# Fitting a nanobody to a charged surface on DsrE

The target is the archaeal sulfur reduction protein DsrE, and the site mixes acidic and basic side chains with small hydrophobic patches. Covering such a surface strips water from its charges, so a binder has to offer polar partners in return while still fitting the nonpolar parts.

Target sequence: MFKEDLCLRKTLTIILYRGPYASQRVDVGLAIAEKALERGYGVNIFLYMDAVHAPKKGQMPRYFPNVGEKLRALAEKGARIRACSRCAAARGYVEEDAKDGVYPTSQYVDGVAIVNLRELGDWIKLSDKVIVI

Starting nanobody: QVQLVESGGGMVQPGGSLRLSCAASGFIFKVYAMSWVRRAPGKGPEWVSTINVSGKTKSYADSVKGRFTISRDNAKNTLYLQMNSLKPEDTALYYCAREDTRPPPYAYDHWGQGTQVTVSS

Predicted starting complex, target first:
């Protein structure tokens, strides 16, 4: 009942579908997300395909920036970070049935939720800008 | 079922304090940013404060900065608003609101019944 009156900022949705540490695409996507947050955008990050590995706990890269920690930090700064449930389930991250559209997992850094792919459609339709990396 | 139940409102004199609580159930509380929104008599809704998923990043409307403190306890699925130095203009029905996962225009997808705060001498 208050939704329309409180919707004030422009939004950017970033769809990532490459895995962490396989290319610099995830790194570029996260840098764009950080800059957009600094400029006052609402930032949504949707993790598809192999990108669902990006928020896994316990990453200890020796020669790369830590993607999991960067995602946790972006969530801390207000980014909405969601992973596709079908992609996550196929890769072993879904641990229980959904609770109000969110699939519980103990395997992700804080601030990242596993959700149904239908949510991506809404994000694409309603965001001011969408980029796929 | 998603439920948000606000409590802790009441009548106080100007300069007084109240602590509002919001008990959350039926969803994974710790993955949602949460807000307090208030509605004064005869006025539209006014955003008061927002807290991120971890509780570390907080923002406030200018009218309440320095007087109100938002906090959350993710282990207890509870959102709080500490209100100090209350003024008559803080009189309103205060709602606990869950941020929608969808981008605007969907700012919030669930809220409770609200708890009444009345500040008068």
């Amino acid at each position: 009942m208050f939704k329309e009156d409180l919707c004030l900022r422009k939004t950017l949705t970033i769809i990532l579908y490459r895995g962490p540490y396989a290319s610099q695409r995830v790194d570029v996507g996260l840098a764009i997300a950080e800059k957009a947050l600094e400029r006052g955008y609402g930032v949504n990050i949707f993790l598809y395909m192999d990108a669902v590995h990006a928020p896994k706990k316990g990453q200890m890269p020796r020669y790369f920036p830590n993607v999991g920690e960067k995602l946790r930090a972006l969530a801390e700064k207000g980014a909405r970070i969601r992973a596709c449930s079908r992609c996550a389930a196929a890769r072993g991250y879904v641990e229980e049935d959904a609770k109000d559209g969110v699939y519980p997992t103990s395997q992700y850094v804080d601030g990242v939720a596993i959700v149904n792919l239908r949510e991506l459609g809404d994000w694409i339709k309603l965001s001011d800008k969408v980029i796929v990396i | 079922q998603v439920q948000l139940v606000e409590s802790g409102g009441g009548m106080v004199q100007p300069g007084g304090s109240l602590r509002l609580s919001c008990a959350a159930s039926g969803f994974i509380f710790k993955v949602y940013a949460m807000s307090w929104v208030r509605r004064a008599p005869g006025k539209g809704p006014e955003w008061v404060s927002t807290i991120n998923v971890s509780g570390k990043t907080k923002s406030y409307a200018d009218s309440v900065k320095g007087r109100f403190t938002i906090s959350r306890d993710n282990a207890k699925n509870t959102l709080y608003l500490q209100m100090n130095s209350l003024k008559p203009e803080d009189t309103a029905l205060y709602y606990c609101a869950r941020e929608d996962t969808r981008p605007p225009p969907y700012a919030y997808d669930h809220w409770g019944q609200g708890t009444q705060v009345t500040v008068s001498s």

Every structure and every effect on binding described here is predicted by computation, not measured. Residues are numbered sequentially along each chain, without an antibody scheme. Each variant is made from, and compared with, the best design so far, called the template.

At the outset, the binder's CDR1 loop rests on target Val102, Pro104 and Ala113, CDR2 gathers around target Glu76, and CDR3 reaches target Asp100, Arg80, the helix bearing Trp123 and the N-terminal segment.

## N52T

Binder Asn52, in CDR2, hydrogen-bonds to both the backbone and the side chain of target Glu76. With threonine in its place, the modelled interface is essentially unchanged, and the template stays. Thr52 only grazes target Ala75, Glu76 and Gly78. Binder Ser54 loses its hydrogen bond to Glu76 while binder Lys56 gains a salt bridge to it, which may offset the losses.

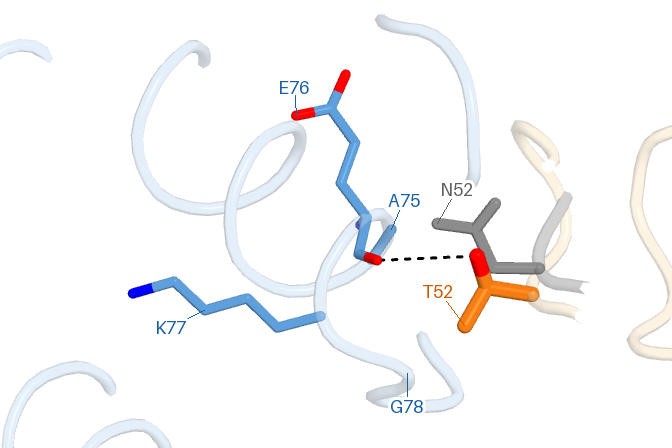
N52T beside target Ala75, Glu76, Lys77 and Gly78, with the old side chain gray, the new one orange and target residues blue. Only one of the repeated predictions is pictured each time, with dashes for its possible hydrogen bonds; the description keeps to bonds found in a majority of the models.

## D100Q

This change lengthens binder Asp100, whose backbone hydrogen-bonds to target Arg80, into neutral glutamine. The modelled interface holds about level, and the change is not kept. Gln100 hardly reaches Arg80, and packing shifts along the target's N-terminal segment, where gains and losses may roughly cancel.

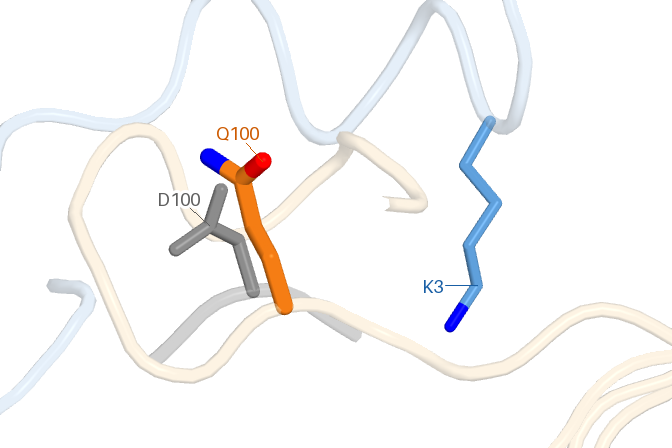
D100Q, shown with target Lys3.

## P103I

Isoleucine replaces binder Pro103, a CDR3 residue lying against target Thr11, Trp123 and Leu126. The modelled interface deteriorates. No reliable pose emerges, so any reason is tentative: a larger, branched side chain may not fit this part of the loop.

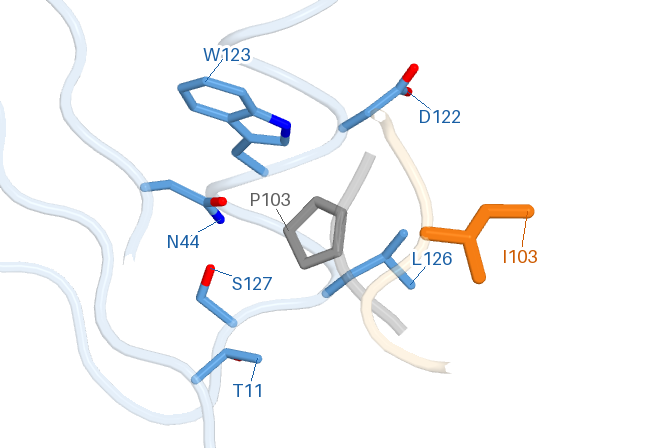
P103I among target Thr11, Asn44, Asp122, Trp123, Leu126 and Ser127.

## R98G and P103A

Binder Arg98, which forms a salt bridge with target Asp100, becomes glycine, while binder Pro103, against target Thr11, Trp123 and Leu126, becomes alanine. Together they make the modelled interface deteriorate, and the binder cannot be placed with confidence. Removing the charge pair is a plausible cause, but this variant does not separate the two changes.

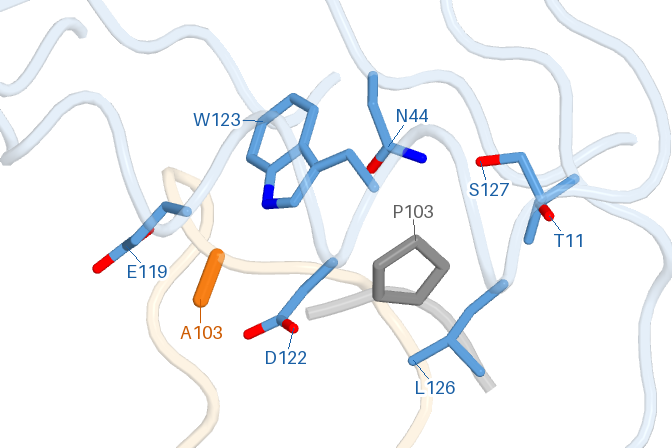
P103A, with the variant laid onto the template's pose near target Thr11, Trp123 and Leu126.

## Y32L

In CDR1, binder Tyr32 rests on target Val102. When leucine takes over, the modelled interface deteriorates. There is no dependable pose to inspect, but the aromatic ring may supply a reach or flat shape that leucine lacks.

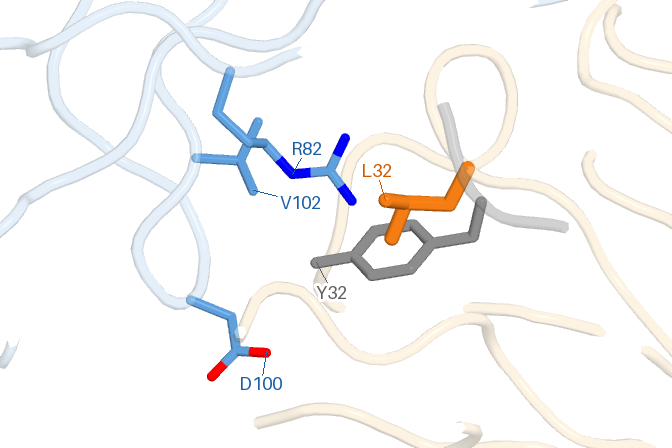
Y32L with target Arg82, Asp100 and Val102.

## R98H

Here binder Arg98, the salt-bridge partner of target Asp100, changes alone to histidine. The modelled interface deteriorates, leaving the binder's placement uncertain. Histidine is shorter and mostly uncharged at neutral pH, so this result and the one involving glycine both suggest a need for a long cationic side chain.

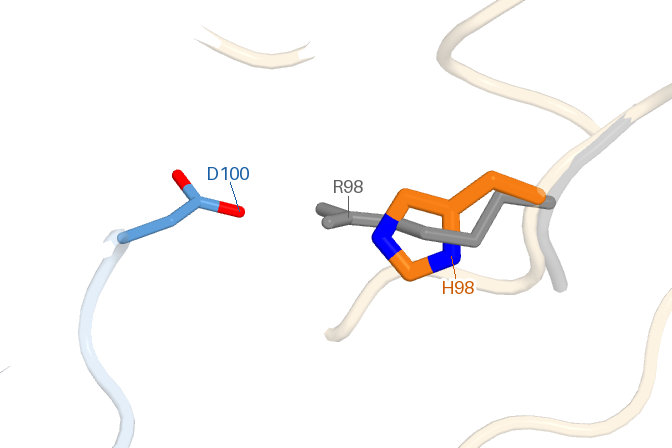
R98H and target Asp100, with the variant laid onto the template's pose.

## Y106W

Binder Tyr106, in CDR3, leans on target Leu126 and is enlarged to tryptophan. Little changes in the quality of the modelled interface, so the starting design remains the template. Trp106 merely brushes target Leu6 and Cys7, and binder Ala107 comes off Leu6. The tyrosine's packing appears dispensable.

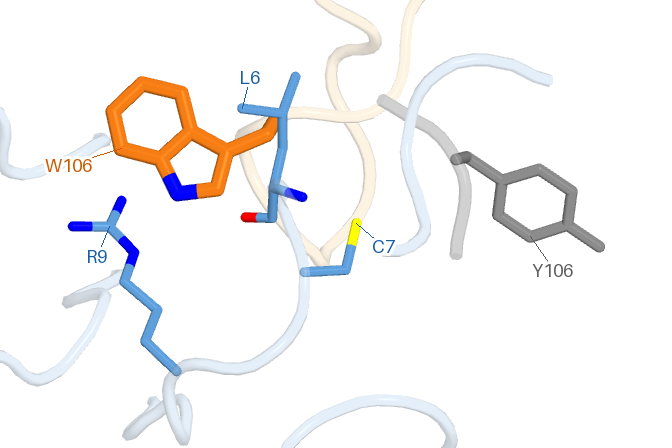
Y106W near target Leu6, Cys7 and Arg9, with the old binder laid onto the new pose.

## Y106K

The same binder tyrosine, against target Leu126, now becomes lysine. The modelled interface improves, and this variant becomes the template. Lys106 makes only glancing contact with target Lys3, Glu4 and Cys7. Binder Ile28 gains packing against target Lys99, while binder Pro104 and Ala107 leave target Thr11 and Leu6, respectively. A flexible, water-loving side chain may suit this marginal position better than a ring, though the contacts do not clearly explain the gain.

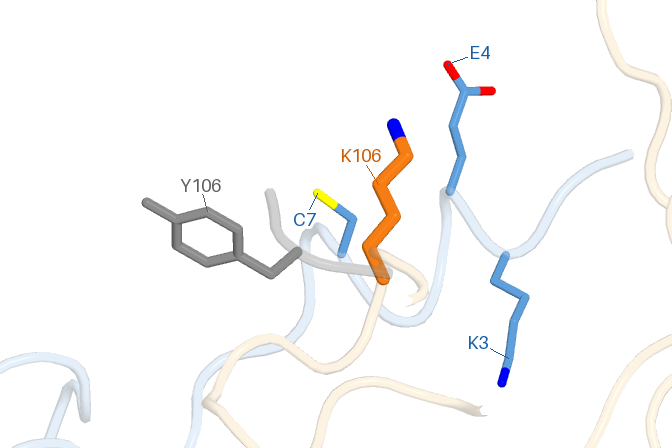
Y106K near target Lys3, Glu4 and Cys7, with the old binder laid onto the new pose.

## N52T on the Lys106 template

Binder Asn52, still hydrogen-bonded to the backbone and side chain of target Glu76, again becomes threonine. This time the modelled interface deteriorates. Thr52 touches Glu76 and bonds to its side chain but not its backbone, and binder Pro104 settles against target Leu126. The backbone bond is also absent in the earlier, neutral N52T variant, so its loss is not a sufficient explanation. The effect seems to depend on the rest of the binder.

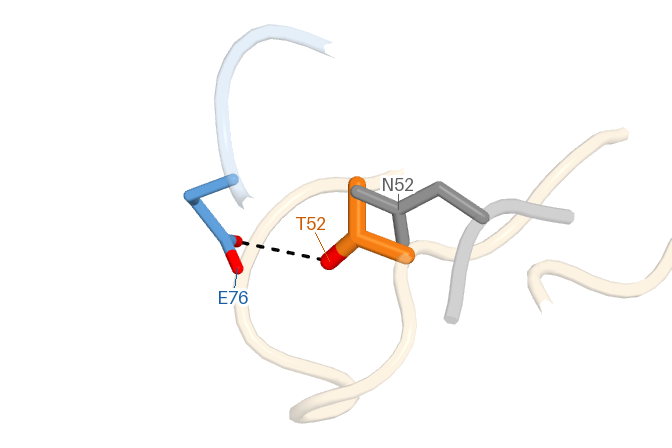
N52T beside target Glu76.

## S54G

Glycine removes the side chain of binder Ser54, a CDR2 hydrogen-bond partner of target Glu76. The result is an improved modelled interface, and the change joins Y106K in the template. Gly54 bonds to Glu76 through its backbone, and neighbouring Val53 now lies against target Ala75 and Gly111. Binder Asn52 trades its bond to the Glu76 side chain for packing, and binder Pro103 leaves target Trp123. Glycine's conformational freedom probably lets CDR2 sit closer.

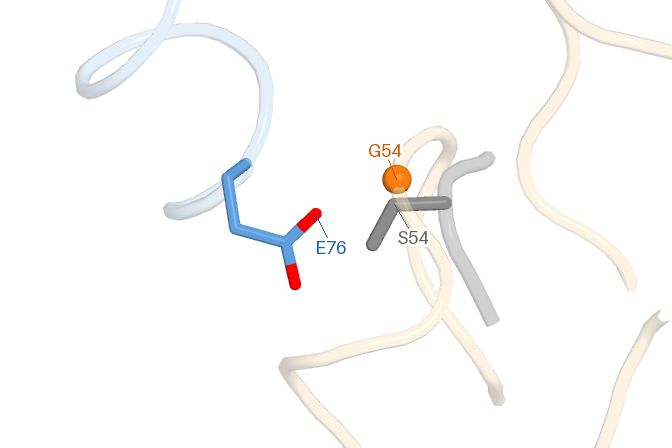
S54G beside target Glu76.

## T57Y and D100N

Binder Thr57, which touches target Glu76 and hydrogen-bonds to its backbone and side chain, becomes tyrosine. Binder Asp100, whose backbone bonds to target Arg80, becomes asparagine. The modelled interface deteriorates sharply, with no trustworthy pose. A bulky ring could disrupt the close network around Glu76, but a contribution from D100N cannot be excluded.

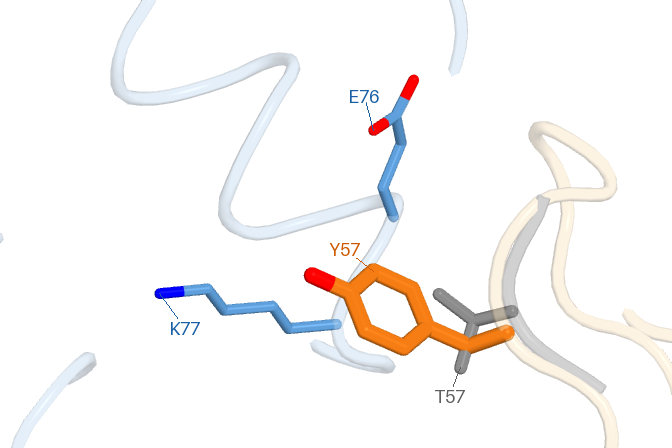
T57Y with target Glu76 and Lys77.

## N52T and P103A

Threonine replaces binder Asn52, which now touches target Glu76 and bonds to its backbone. Alanine replaces binder Pro103, which contacts target Thr11 and Leu126. The modelled interface improves, and both changes enter the template.

Thr52 preserves the asparagine's contacts, while the backbone of Ala103 hydrogen-bonds to target Arg80. Binder Glu99 and Thr101 gain packing against target Arg80 and Arg82, respectively, and binder Thr57 keeps only its bond to the Glu76 backbone. Removing the proline ring without adding bulk may let CDR3 settle onto the arginines. Neither change can take the credit alone, however, and each also occurs in a variant that fares worse.

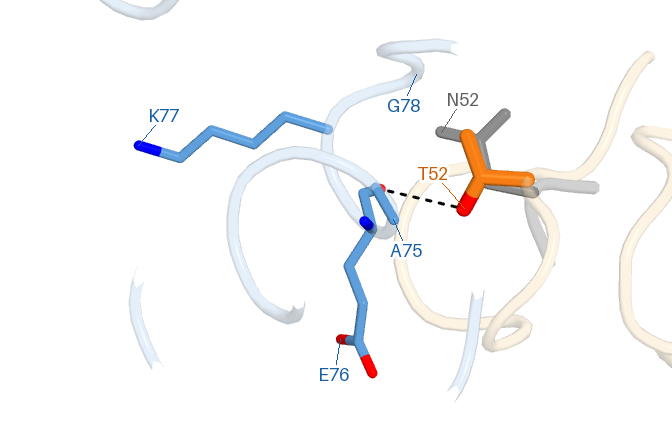
N52T with target Ala75, Glu76, Lys77 and Gly78.

## K56T

Binder Lys56 lies against target Glu76, close to the like charge of target Arg72. Changing it to threonine leaves the modelled interface about where it is, so the template keeps lysine. Thr56 hydrogen-bonds to Glu76. The new bond and the relief from repulsion may simply balance the lost packing and attraction to the glutamate.

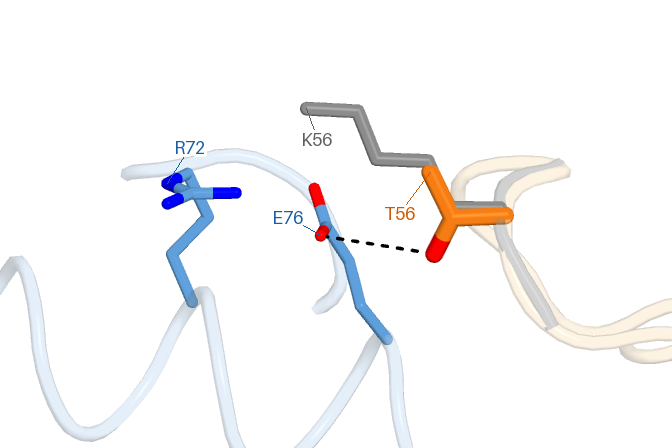
K56T with target Arg72 and Glu76.

## R102I

In CDR3, binder Arg102 rests against target Asp122. With isoleucine there, the modelled interface deteriorates. Ile102 still touches Asp122, but binder Glu99 loses its packing against target Arg80. A hydrocarbon is probably a poorer neighbour for a carboxylate than arginine is, and branching near the backbone may also shift the loop.

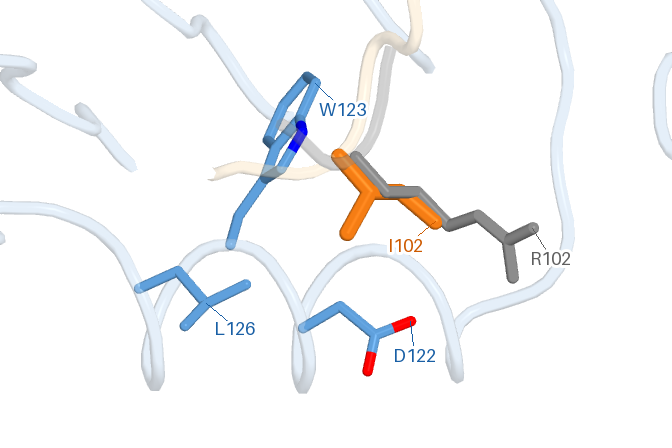
R102I with target Asp122, Trp123 and Leu126.

## R102V and P104D

Binder Arg102, against target Asp122, becomes valine, and binder Pro104, which just skims target Arg80, becomes aspartate. The modelled interface deteriorates. Asp104 gains a backbone hydrogen bond to Arg80, but Val102 has only faint contact with target Arg80, Asp122, Trp123 and Leu126, and binder Thr101 comes away from target Arg82. Losing the arginine could account for this, as R102I suggests, while the effect of P104D alone is unknown.

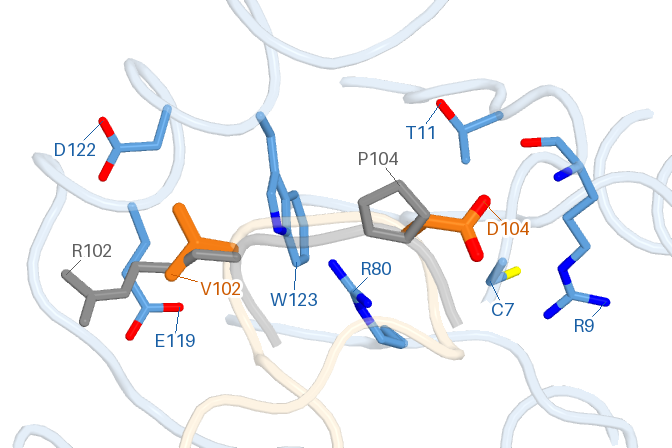
R102V and P104D with target residues including Arg80, Glu119, Asp122 and Trp123.

## The design carrying N52T, S54G, P103A and Y106K

The best design overall combines these four changes. Its modelled interface is greatly improved over the start, although the prediction is only moderately confident.

Final sequence: QVQLVESGGGMVQPGGSLRLSCAASGFIFKVYAMSWVRRAPGKGPEWVSTITVGGKTKSYADSVKGRFTISRDNAKNTLYLQMNSLKPEDTALYYCAREDTRAPPKAYDHWGQGTQVTVSS

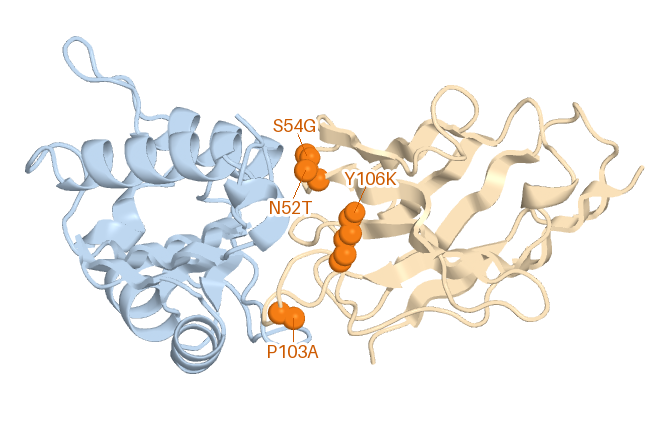
The final complex, with the target pale blue, the binder pale orange and the side chains that differ from the start as orange spheres.

## What this target asks of a binder

The predictions favor complementary charges in CDR3: binder Arg98 paired with target Asp100, binder Glu99 with target Arg80, and binder Arg102 beside target Asp122. Backbone hydrogen bonds from binder Thr101 and Ala103 also engage Arg80. In CDR1, Ile28, Val31 and the aromatic Tyr32 cover the nonpolar patch around target Val102. The roles of binder positions 28, 31, 99 and 101 rest on modelled contacts alone, since no variant alters them.

Around target Glu76, the favored CDR2 is compact, with glycine at 54, small hydrogen-bonding residues at 52 and 57, and Val53 against target Ala75 and Gly111. At the interface's edge, binder position 106 does better with lysine than with either aromatic residue tried. Binder Thr52 and Ala103 are supported only as a pair, on a template already carrying Gly54 and Lys106.

The predictions argue against replacing binder Arg98, exchanging the ring at 32 for leucine, placing branched hydrophobic side chains at 102 or 103 and, less certainly, adding bulk at 57.